# Designing a minibinder for ribosomal protein uS9

How can a small protein grip a surface crowded with positive charge? Small ribosomal subunit protein uS9, from Leptospira interrogans serogroup Icterohaemorrhagiae serovar copenhageni, mixes arginines and lysines with nonpolar groups along its strands and its long tail. A binder must cover nonpolar surface while leaving those charges either paired or in water.

The target sequence: MAPAKEIWAVGRRKTSVARAKIKEGSGKITVNHKDIKDYLQNRKAIIEEAIRPLSLLNVQDKYDLNLNVTGGGTTGQVGAIRHALARAICRIKPEFRPAVKKEGFLTRDPRMVERKKYGLHKARRGTQFSKR

The starting minibinder, 70 residues long: QPLVVFKDFEDGYKYGLYNEKGELFKAKSVQELRAIFIGEVLEDKVSDELFERITKMNEKELIKYILEYQ

Predicted complex (target, then binder):
């Protein structure tokens, strides 16, 4: 049962991960309990990059966002925030998804290596930690 | 499929993680492994409390939690 109408999404960039909660509001954005401007040290270019999904849709004054971010440095965290915001806005307003997707804001970090392991293929190397 | 974690994995990666679908993610640090677990395994299932808790885990705690996660 969902006791509150809470909408959130997770974003990741390199070693950074962000969890964003979104609701209709007046445009307040906090990151780790600080206003986003204070968190990003009033560096306007990176603040703009972080909120680009909102500015794309011209809705920066329509939603309140509360983010928790961990890991990495400033560049990675900005990417994680942007990714989380993009996913969050698409969840609260699904009609925004085509525009957000077209700009590439939903794309995962491309440096990830994916391999499907089926059947008898053995692990390459390393000490395996598995079930207890 | 159960989650599988490798340490000292290969070619400059400290960890390898196979998710429930058998997809492999490689990480060079505990921080990257944590981010992969949260972002690629838990995704939107992670609560505020769990997010904060995982963020504070060291390597041993993180690997134990991943292996016990169902």
């Amino acid at each position: 049962m969902a006791p509150a109408k809470e909408i959130w999404a997770v974003g990741r960039r390199k070693t950074s991960v962000a969890r964003a909660k979104i609701k209709e509001g007046s445009g307040k954005i906090t990151v780790n309990h600080k206003d986003i401007k204070d968190y990003l040290q009033n560096r306007k270019a990176i603040i703009e990059e972080a909120i680009r999904p909102l500015s794309l849709l011209n809705v920066q004054d329509k939603y309140d966002l509360n983010l928790n971010v961990t890991g990495g440095g400033t560049t990675g965290q900005v990417g994680a925030i942007r990714h989380a915001l993009a996913r969050a806005i698409c969840r609260i307003k699904p009609e925004f998804r085509p525009a957000v997707k077209k700009e590439g804001f939903l794309t995962r970090d491309p440096r990830m290596v994916e391999r499907k392991k089926y059947g008898l293929h053995k692990a390459r190397r390393g000490t395996q930690f598995s079930k207890r | 499929q159960p989650l599988v974690v490798f340490k000292d994995f290969e070619d400059g990666y400290k960890y390898g993680l196979y998710n429930e679908k058998g997809e492999l993610f490689k990480a060079k640090s505990v921080q990257e492994l944590r981010a992969i677990f949260i972002g690629e395994v838990l995704e939107d299932k992670v609560s505020d409390e769990l997010f904060e808790r995982i963020t504070k885990m060291n390597e041993k705690e993180l690997i134990k939690y991943i292996l016990e996660y169902q």

Every structure and outcome here comes from computation, and none has been measured. Each trial mutates the current lead, which at first is the starting design.

## Trial 1: E68N

Q: Binder E68, in helix 3, has no lasting contact with the target. What happens when neutral asparagine replaces it?

A: Predicted binding is essentially unchanged, and the mutation is dropped. N68 only grazes target K131, so the charge here probably matters little.

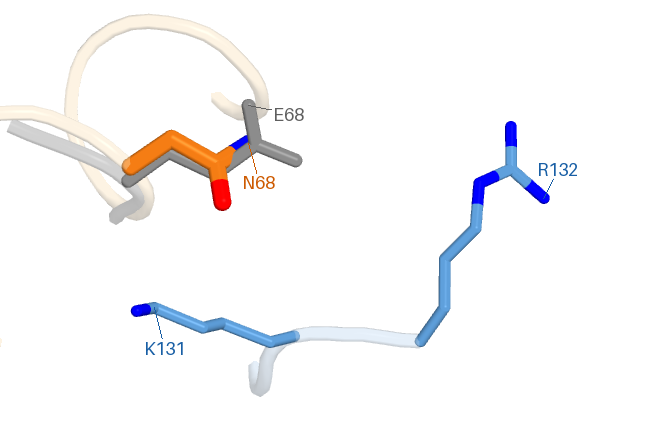
E68N near target K131 and R132, with the old side chain gray, the new one orange and target residues blue. Dashes in these pictures mark polar contacts in a single prediction; the description keeps to bonds found in a majority of the models.

## Trial 2: I36V+V46I+L67E

Q: Binder I36 in helix 1 rests against target R12, loop residue V46 hydrogen-bonds through its backbone to target W8 and R19, and L67 in helix 3 touches target F129 and S130. What do two size changes and an added acid do?

A: The calculation shows no clear preference, so the current lead stays. V36 touches target R12 and M112, while I46 loses the W8 bond but leans on R19 as well as bonding to it. E67 keeps F129 and hydrogen-bonds to the S130 backbone. These exchanges may cancel.

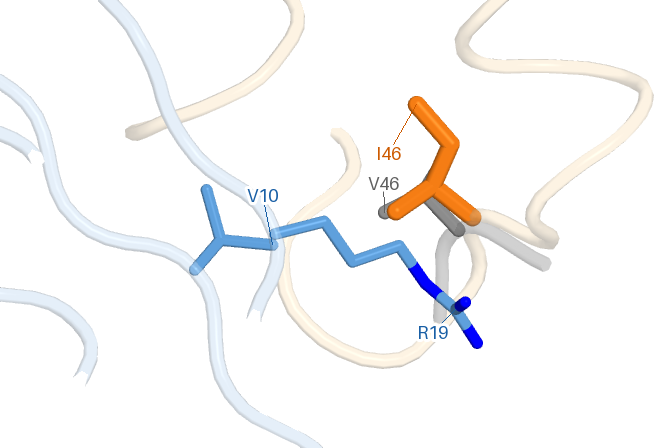
V46I with target V10 and R19.

## Trial 3: K7Y+I38V+F51E

Q: Binder K7 in strand 1 pairs its backbone with target T127 and touches F129. I38 in helix 1 meets target V17, and F51 in helix 2 covers target V17, A18, R19, N68 and T70. How do tyrosine, valine and glutamate fare?

A: The predicted loss is large, and the mutations are discarded. The binder can no longer be placed reliably. Putting a charge on the partly nonpolar patch under F51 is a plausible cause, though this trial cannot separate the mutations.

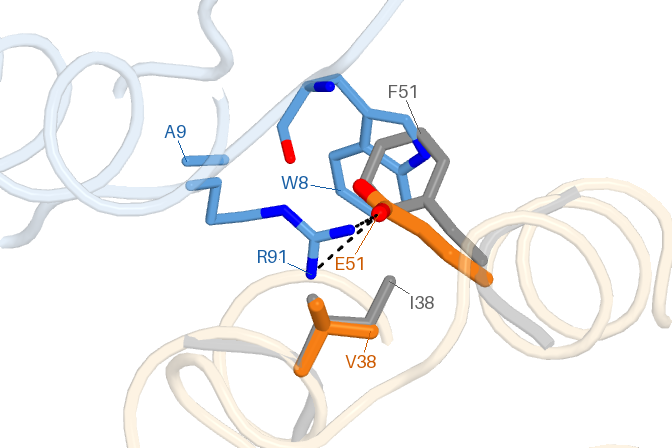
F51E and I38V with target W8, A9 and R91, the old binder overlaid on the new pose.

## Trial 4: Q31S

Q: Binder Q31 in helix 1 just brushes target T15. Does a shorter polar side chain matter?

A: The modelled interaction stays about as strong, and glutamine remains. The pose shifts, yet S31 still skims T15, suggesting that glutamine's length contributes little.

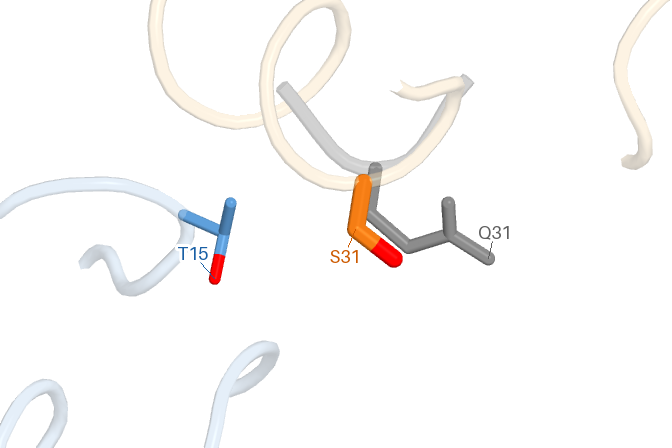
Q31S beside target T15.

## Trial 5: T55V

Q: Binder T55 in helix 2 lies against target T70. What follows when its hydroxyl becomes a methyl group?

A: This is expected neither to help nor to hurt, and it is not kept. V55 still meets T70, although binder F51 loses that contact. The hydroxyl appears dispensable.

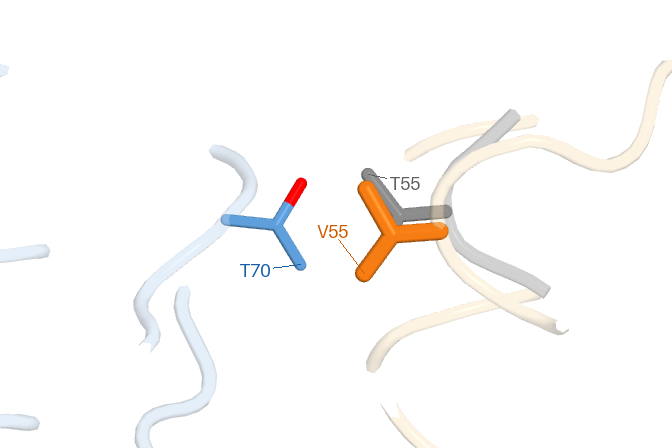
T55V beside target T70.

## Trial 6: S47Q

Q: Binder S47, in the loop before helix 2, makes glancing contact with target R19. What does a longer glutamine do?

A: Predicted binding holds level, so serine stays. Q47 engages R19 no more closely, and the extra reach seems to find no partner.

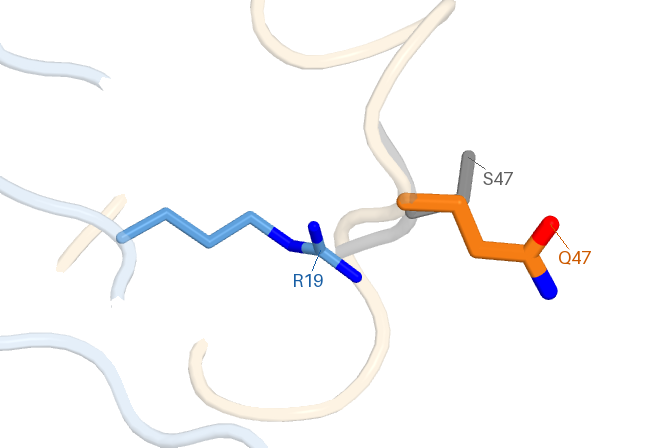
S47Q beside target R19.

## Trial 7: Q31K

Q: Binder Q31 still sits at the fringe of target T15. How is a positive charge received there?

A: The calculation is about indifferent, and the current lead stands. K31 makes the same faint contact, so its charge can probably stay in water.

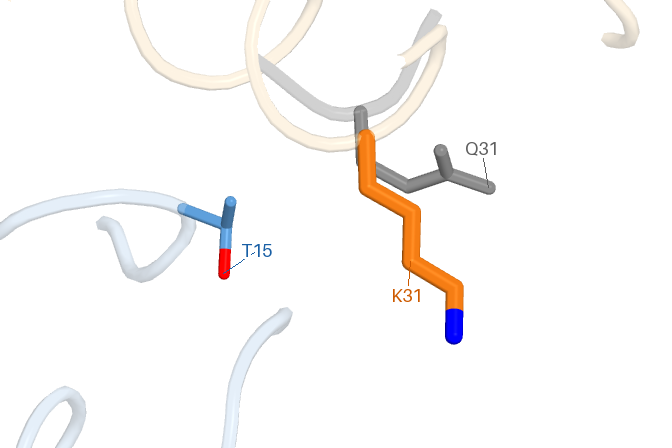
Q31K beside target T15.

## Trial 8: G39I

Q: Binder G39 in helix 1 lightly contacts target V10 and R12. What happens when it gains a branched, nonpolar side chain?

A: G39I is predicted to impair binding and is rejected. No dependable pose emerges. The helix probably lies too close to the target strand to fit isoleucine: a glycine with little contact may mark a tight space.

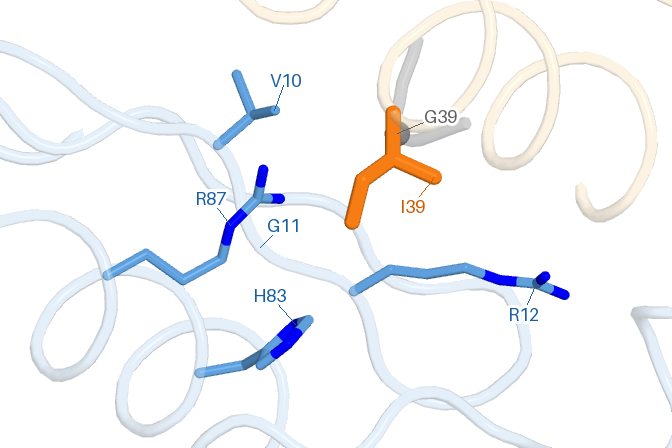
G39I with target V10, G11, R12, H83 and R87.

## Trial 9: D48E

Q: Binder D48 in helix 2 forms salt bridges with target R19 and K21 but also sits near the negative target E6. What does the same charge do on a longer side chain?

A: The modelled interaction gets stronger, and D48E joins the current lead. E48 keeps the K21 bridge, gives up R19, hydrogen-bonds to target N66 and is no longer close to E6. Elsewhere, binder E32 pairs with target R111 and binder F51 reaches target V69. The added length probably eases repulsion while finding a new polar partner.

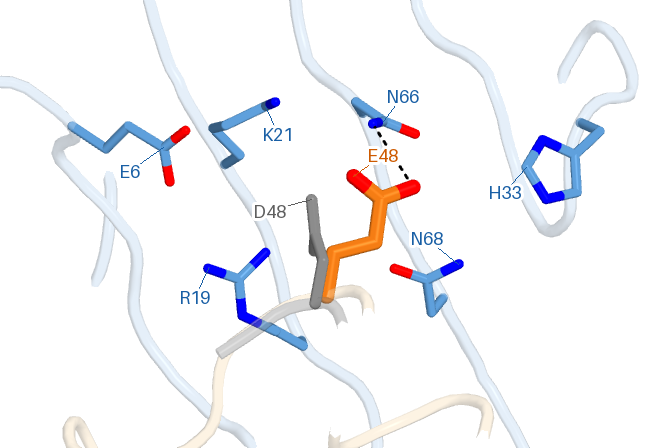
D48E with target E6, R19, K21 and N66 among its neighbours.

## Trial 10: V4N+K7R+Q31E

Q: Binder V4, in the opening loop, touches target Y118 and Q128. K7 lies along target T127 and F129, and Q31 grazes target T15 and G72. How do asparagine, arginine and glutamate compare?

A: Together they bring a predicted gain and are carried forward. N4 hydrogen-bonds to Q128, and R7 keeps lysine's contacts. E31 settles against target T15 and G71 and bonds to the G72 backbone, where an amide NH would suit a carboxylate. The new hydrogen bonds may explain the result, but no single mutation can take the credit.

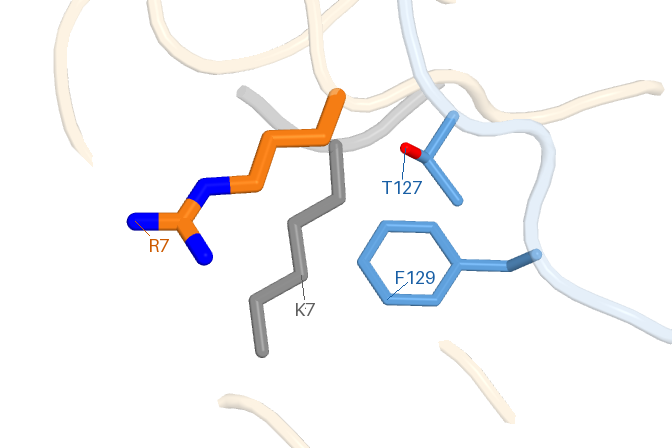
K7R with target T127 and F129.

## Trial 11: N4S

Q: Binder N4 now hydrogen-bonds to target Q128. What changes with the smaller serine?

A: Very little changes in predicted binding, and asparagine is retained. S4 touches Q128 without the bond, while binder D8 gains backbone pairing with target G126. The bond to Q128 seems minor or replaceable.

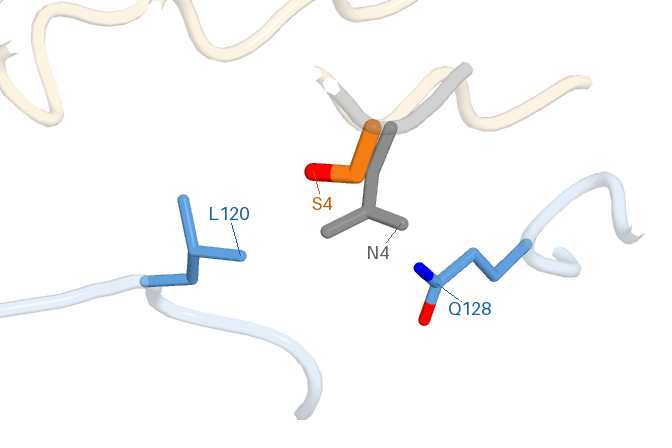
N4S with target L120 and Q128.

## Trial 12: E43G

Q: Binder E43, in the loop after helix 1, skims target V10. What if its side chain is removed?

A: The calculation rates the two designs alike, so E43 stays. G43 remains at the edge of V10, suggesting that the acid adds little. Binder E31 also loses its bond to target G72, a reason not to overrate that bond.

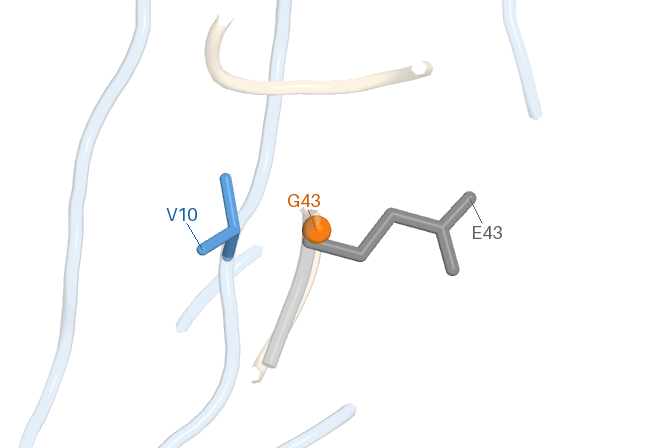
E43G beside target V10.

## Trial 13: V5L+F51I+L67Y

Q: Binder V5 in strand 1 touches target F129 and pairs with its backbone. F51 spans target V17 to R19 and N68 to T70, and L67 meets target F129 and K131. What comes of reshaping these nonpolar side chains?

A: The combination is strongly disfavored by the calculation and is set aside. The binder's placement becomes uncertain. Isoleucine may fail to cover the surface under the flat F51 ring, although extra bulk around F129 could also be responsible.

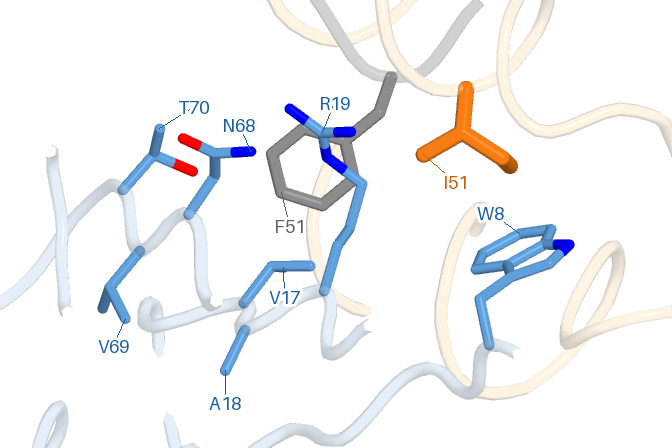
F51I with target W8, V17 to R19 and N68 to T70.

## Trial 14: R7Q

Q: Binder R7 pairs its backbone with target T127 and leans on F129. What does an uncharged glutamine do here?

A: The modelled interaction is about equally strong, and arginine remains. Q7 keeps the T127 bond, which needs no particular side chain. Binder positions 5 and 7 lose their contacts with F129, but binder N4 gains target S130 and K131, perhaps compensating.

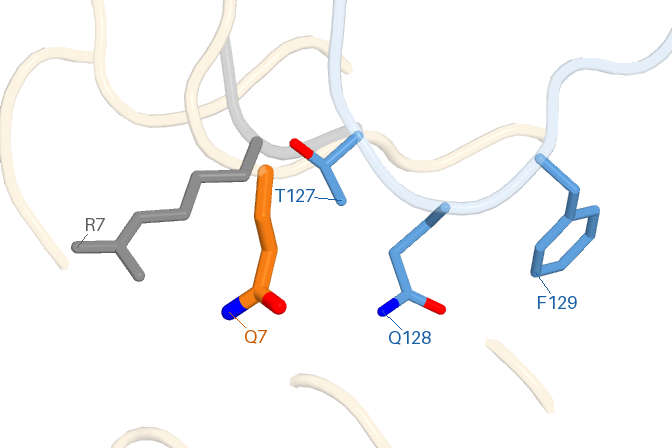
R7Q with target T127, Q128 and F129.

## Trial 15: V5I+E31N+E43G

Q: Binder V5 pairs with target F129, E31 engages target T15, G71 and G72, and E43 brushes target V10. What is the effect of enlarging the valine and removing both acids?

A: This is expected to hurt slightly, so the current lead is unchanged. I5 and G43 preserve the earlier contacts, whereas N31 keeps only a faint touch on T15, and binder E32 loses its bridge to target R111. Since E43G alone is neutral, position 31 is a reasonable but unproven suspect.

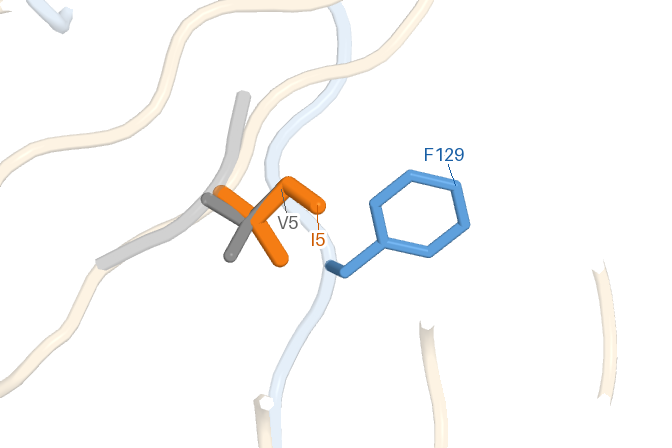
V5I beside target F129.

## Trial 16: L3P

Q: Binder L3, in the opening loop, has no consistent target partner. How does proline fare in its place?

A: L3P is predicted to improve binding slightly and enters the current lead. P3 has no steady partner either, so its own contacts do not explain the result. Binder Y18 gains target Y118 and binder L67 regains target S130, possibly an indirect effect of a stiffer loop.

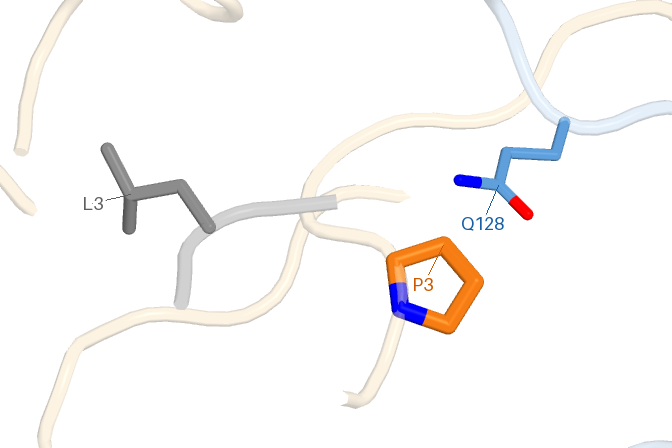
L3P with target Q128, the old binder overlaid on the new pose.

## Trial 17: L67Q

Q: Binder L67 lies against target F129, S130 and K131. What happens with a polar amide in its place?

A: There is no clear predicted gain or loss, and leucine stays. Q67 hydrogen-bonds to the backbones of F129 and S130, while binder V5 loses its backbone pairing with F129. As with the earlier glutamate, polar bonds seem able to substitute for nonpolar contact here.

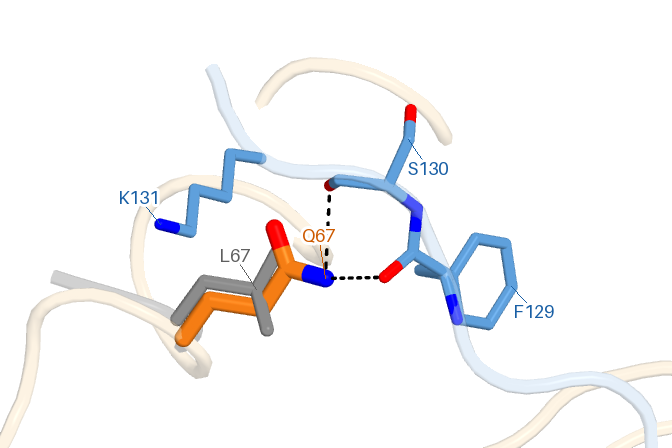
L67Q with target F129, S130 and K131.

## Trial 18: F9W+E31H+D44Y

Q: Binder loop residue F9 touches target R125, E31 meets target T15, G71 and G72, and loop residue D44 forms a salt bridge with target R91. What do larger, ring-bearing side chains do at these sites?

A: The modelled interaction gets much weaker, and the mutations are rejected. No trustworthy pose remains. Losing two acids against a basic target may be costly, as may the added bulk, but the causes cannot be separated.

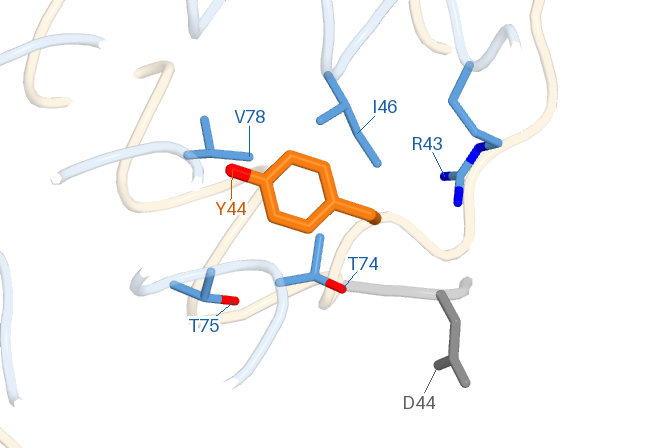
D44Y with target R43, I46, T74, T75 and V78, the old binder overlaid on the new pose.

## The resulting design: L3P+V4N+K7R+Q31E+D48E

The best design is the one from trial 16, which also carries the mutations of trials 9 and 10. Its predicted binding is far better than that of the start, and its interface is modelled with moderate confidence.

Its sequence: QPPNVFRDFEDGYKYGLYNEKGELFKAKSVEELRAIFIGEVLEDKVSEELFERITKMNEKELIKYILEYQ

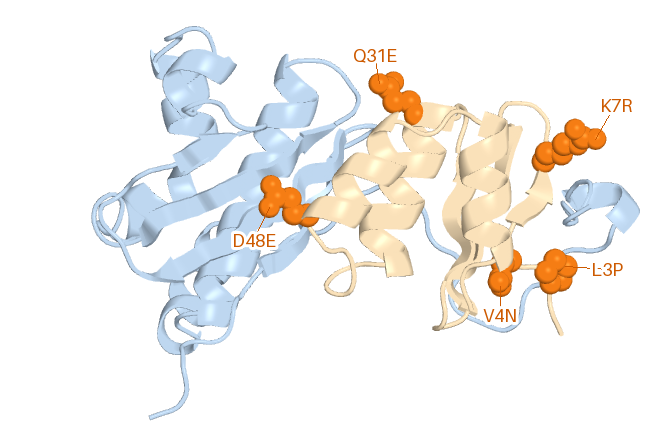
The whole final complex, with the target pale blue, the binder pale orange and side chains that differ from the start as orange spheres.

## What this target wants from a binder

The predictions favor nonpolar cover over the target's strands. Binder F51 spans target V17 to R19 and N68 to T70, while binder A35, I36 and I38 together cover target R12, T15 and V17. An aromatic ring at 51 looks safest, although both replacements come with other mutations. Glycine at 39 is favored over isoleucine.

Around that patch, the favored design offers acids. Binder E23, E32, E40 and D44 pair with target arginines, E48 pairs with target K21, and E31 bonds to the target G72 backbone. Reach appears to matter, since glutamate is preferred to aspartate at 48.

Along the target's tail, binder V5 and R7 pair their backbones with target F129 and T127, and binder Y15, I63 and L67 gather around F129. The calculation is more permissive here, accepting serine at 4 or glutamine at 7 or 67, and slightly favoring proline at 3.

The predictions argue against bulk at 39, against combinations that remove the ring at 51, and against combinations that trade interface acids for large aromatic side chains.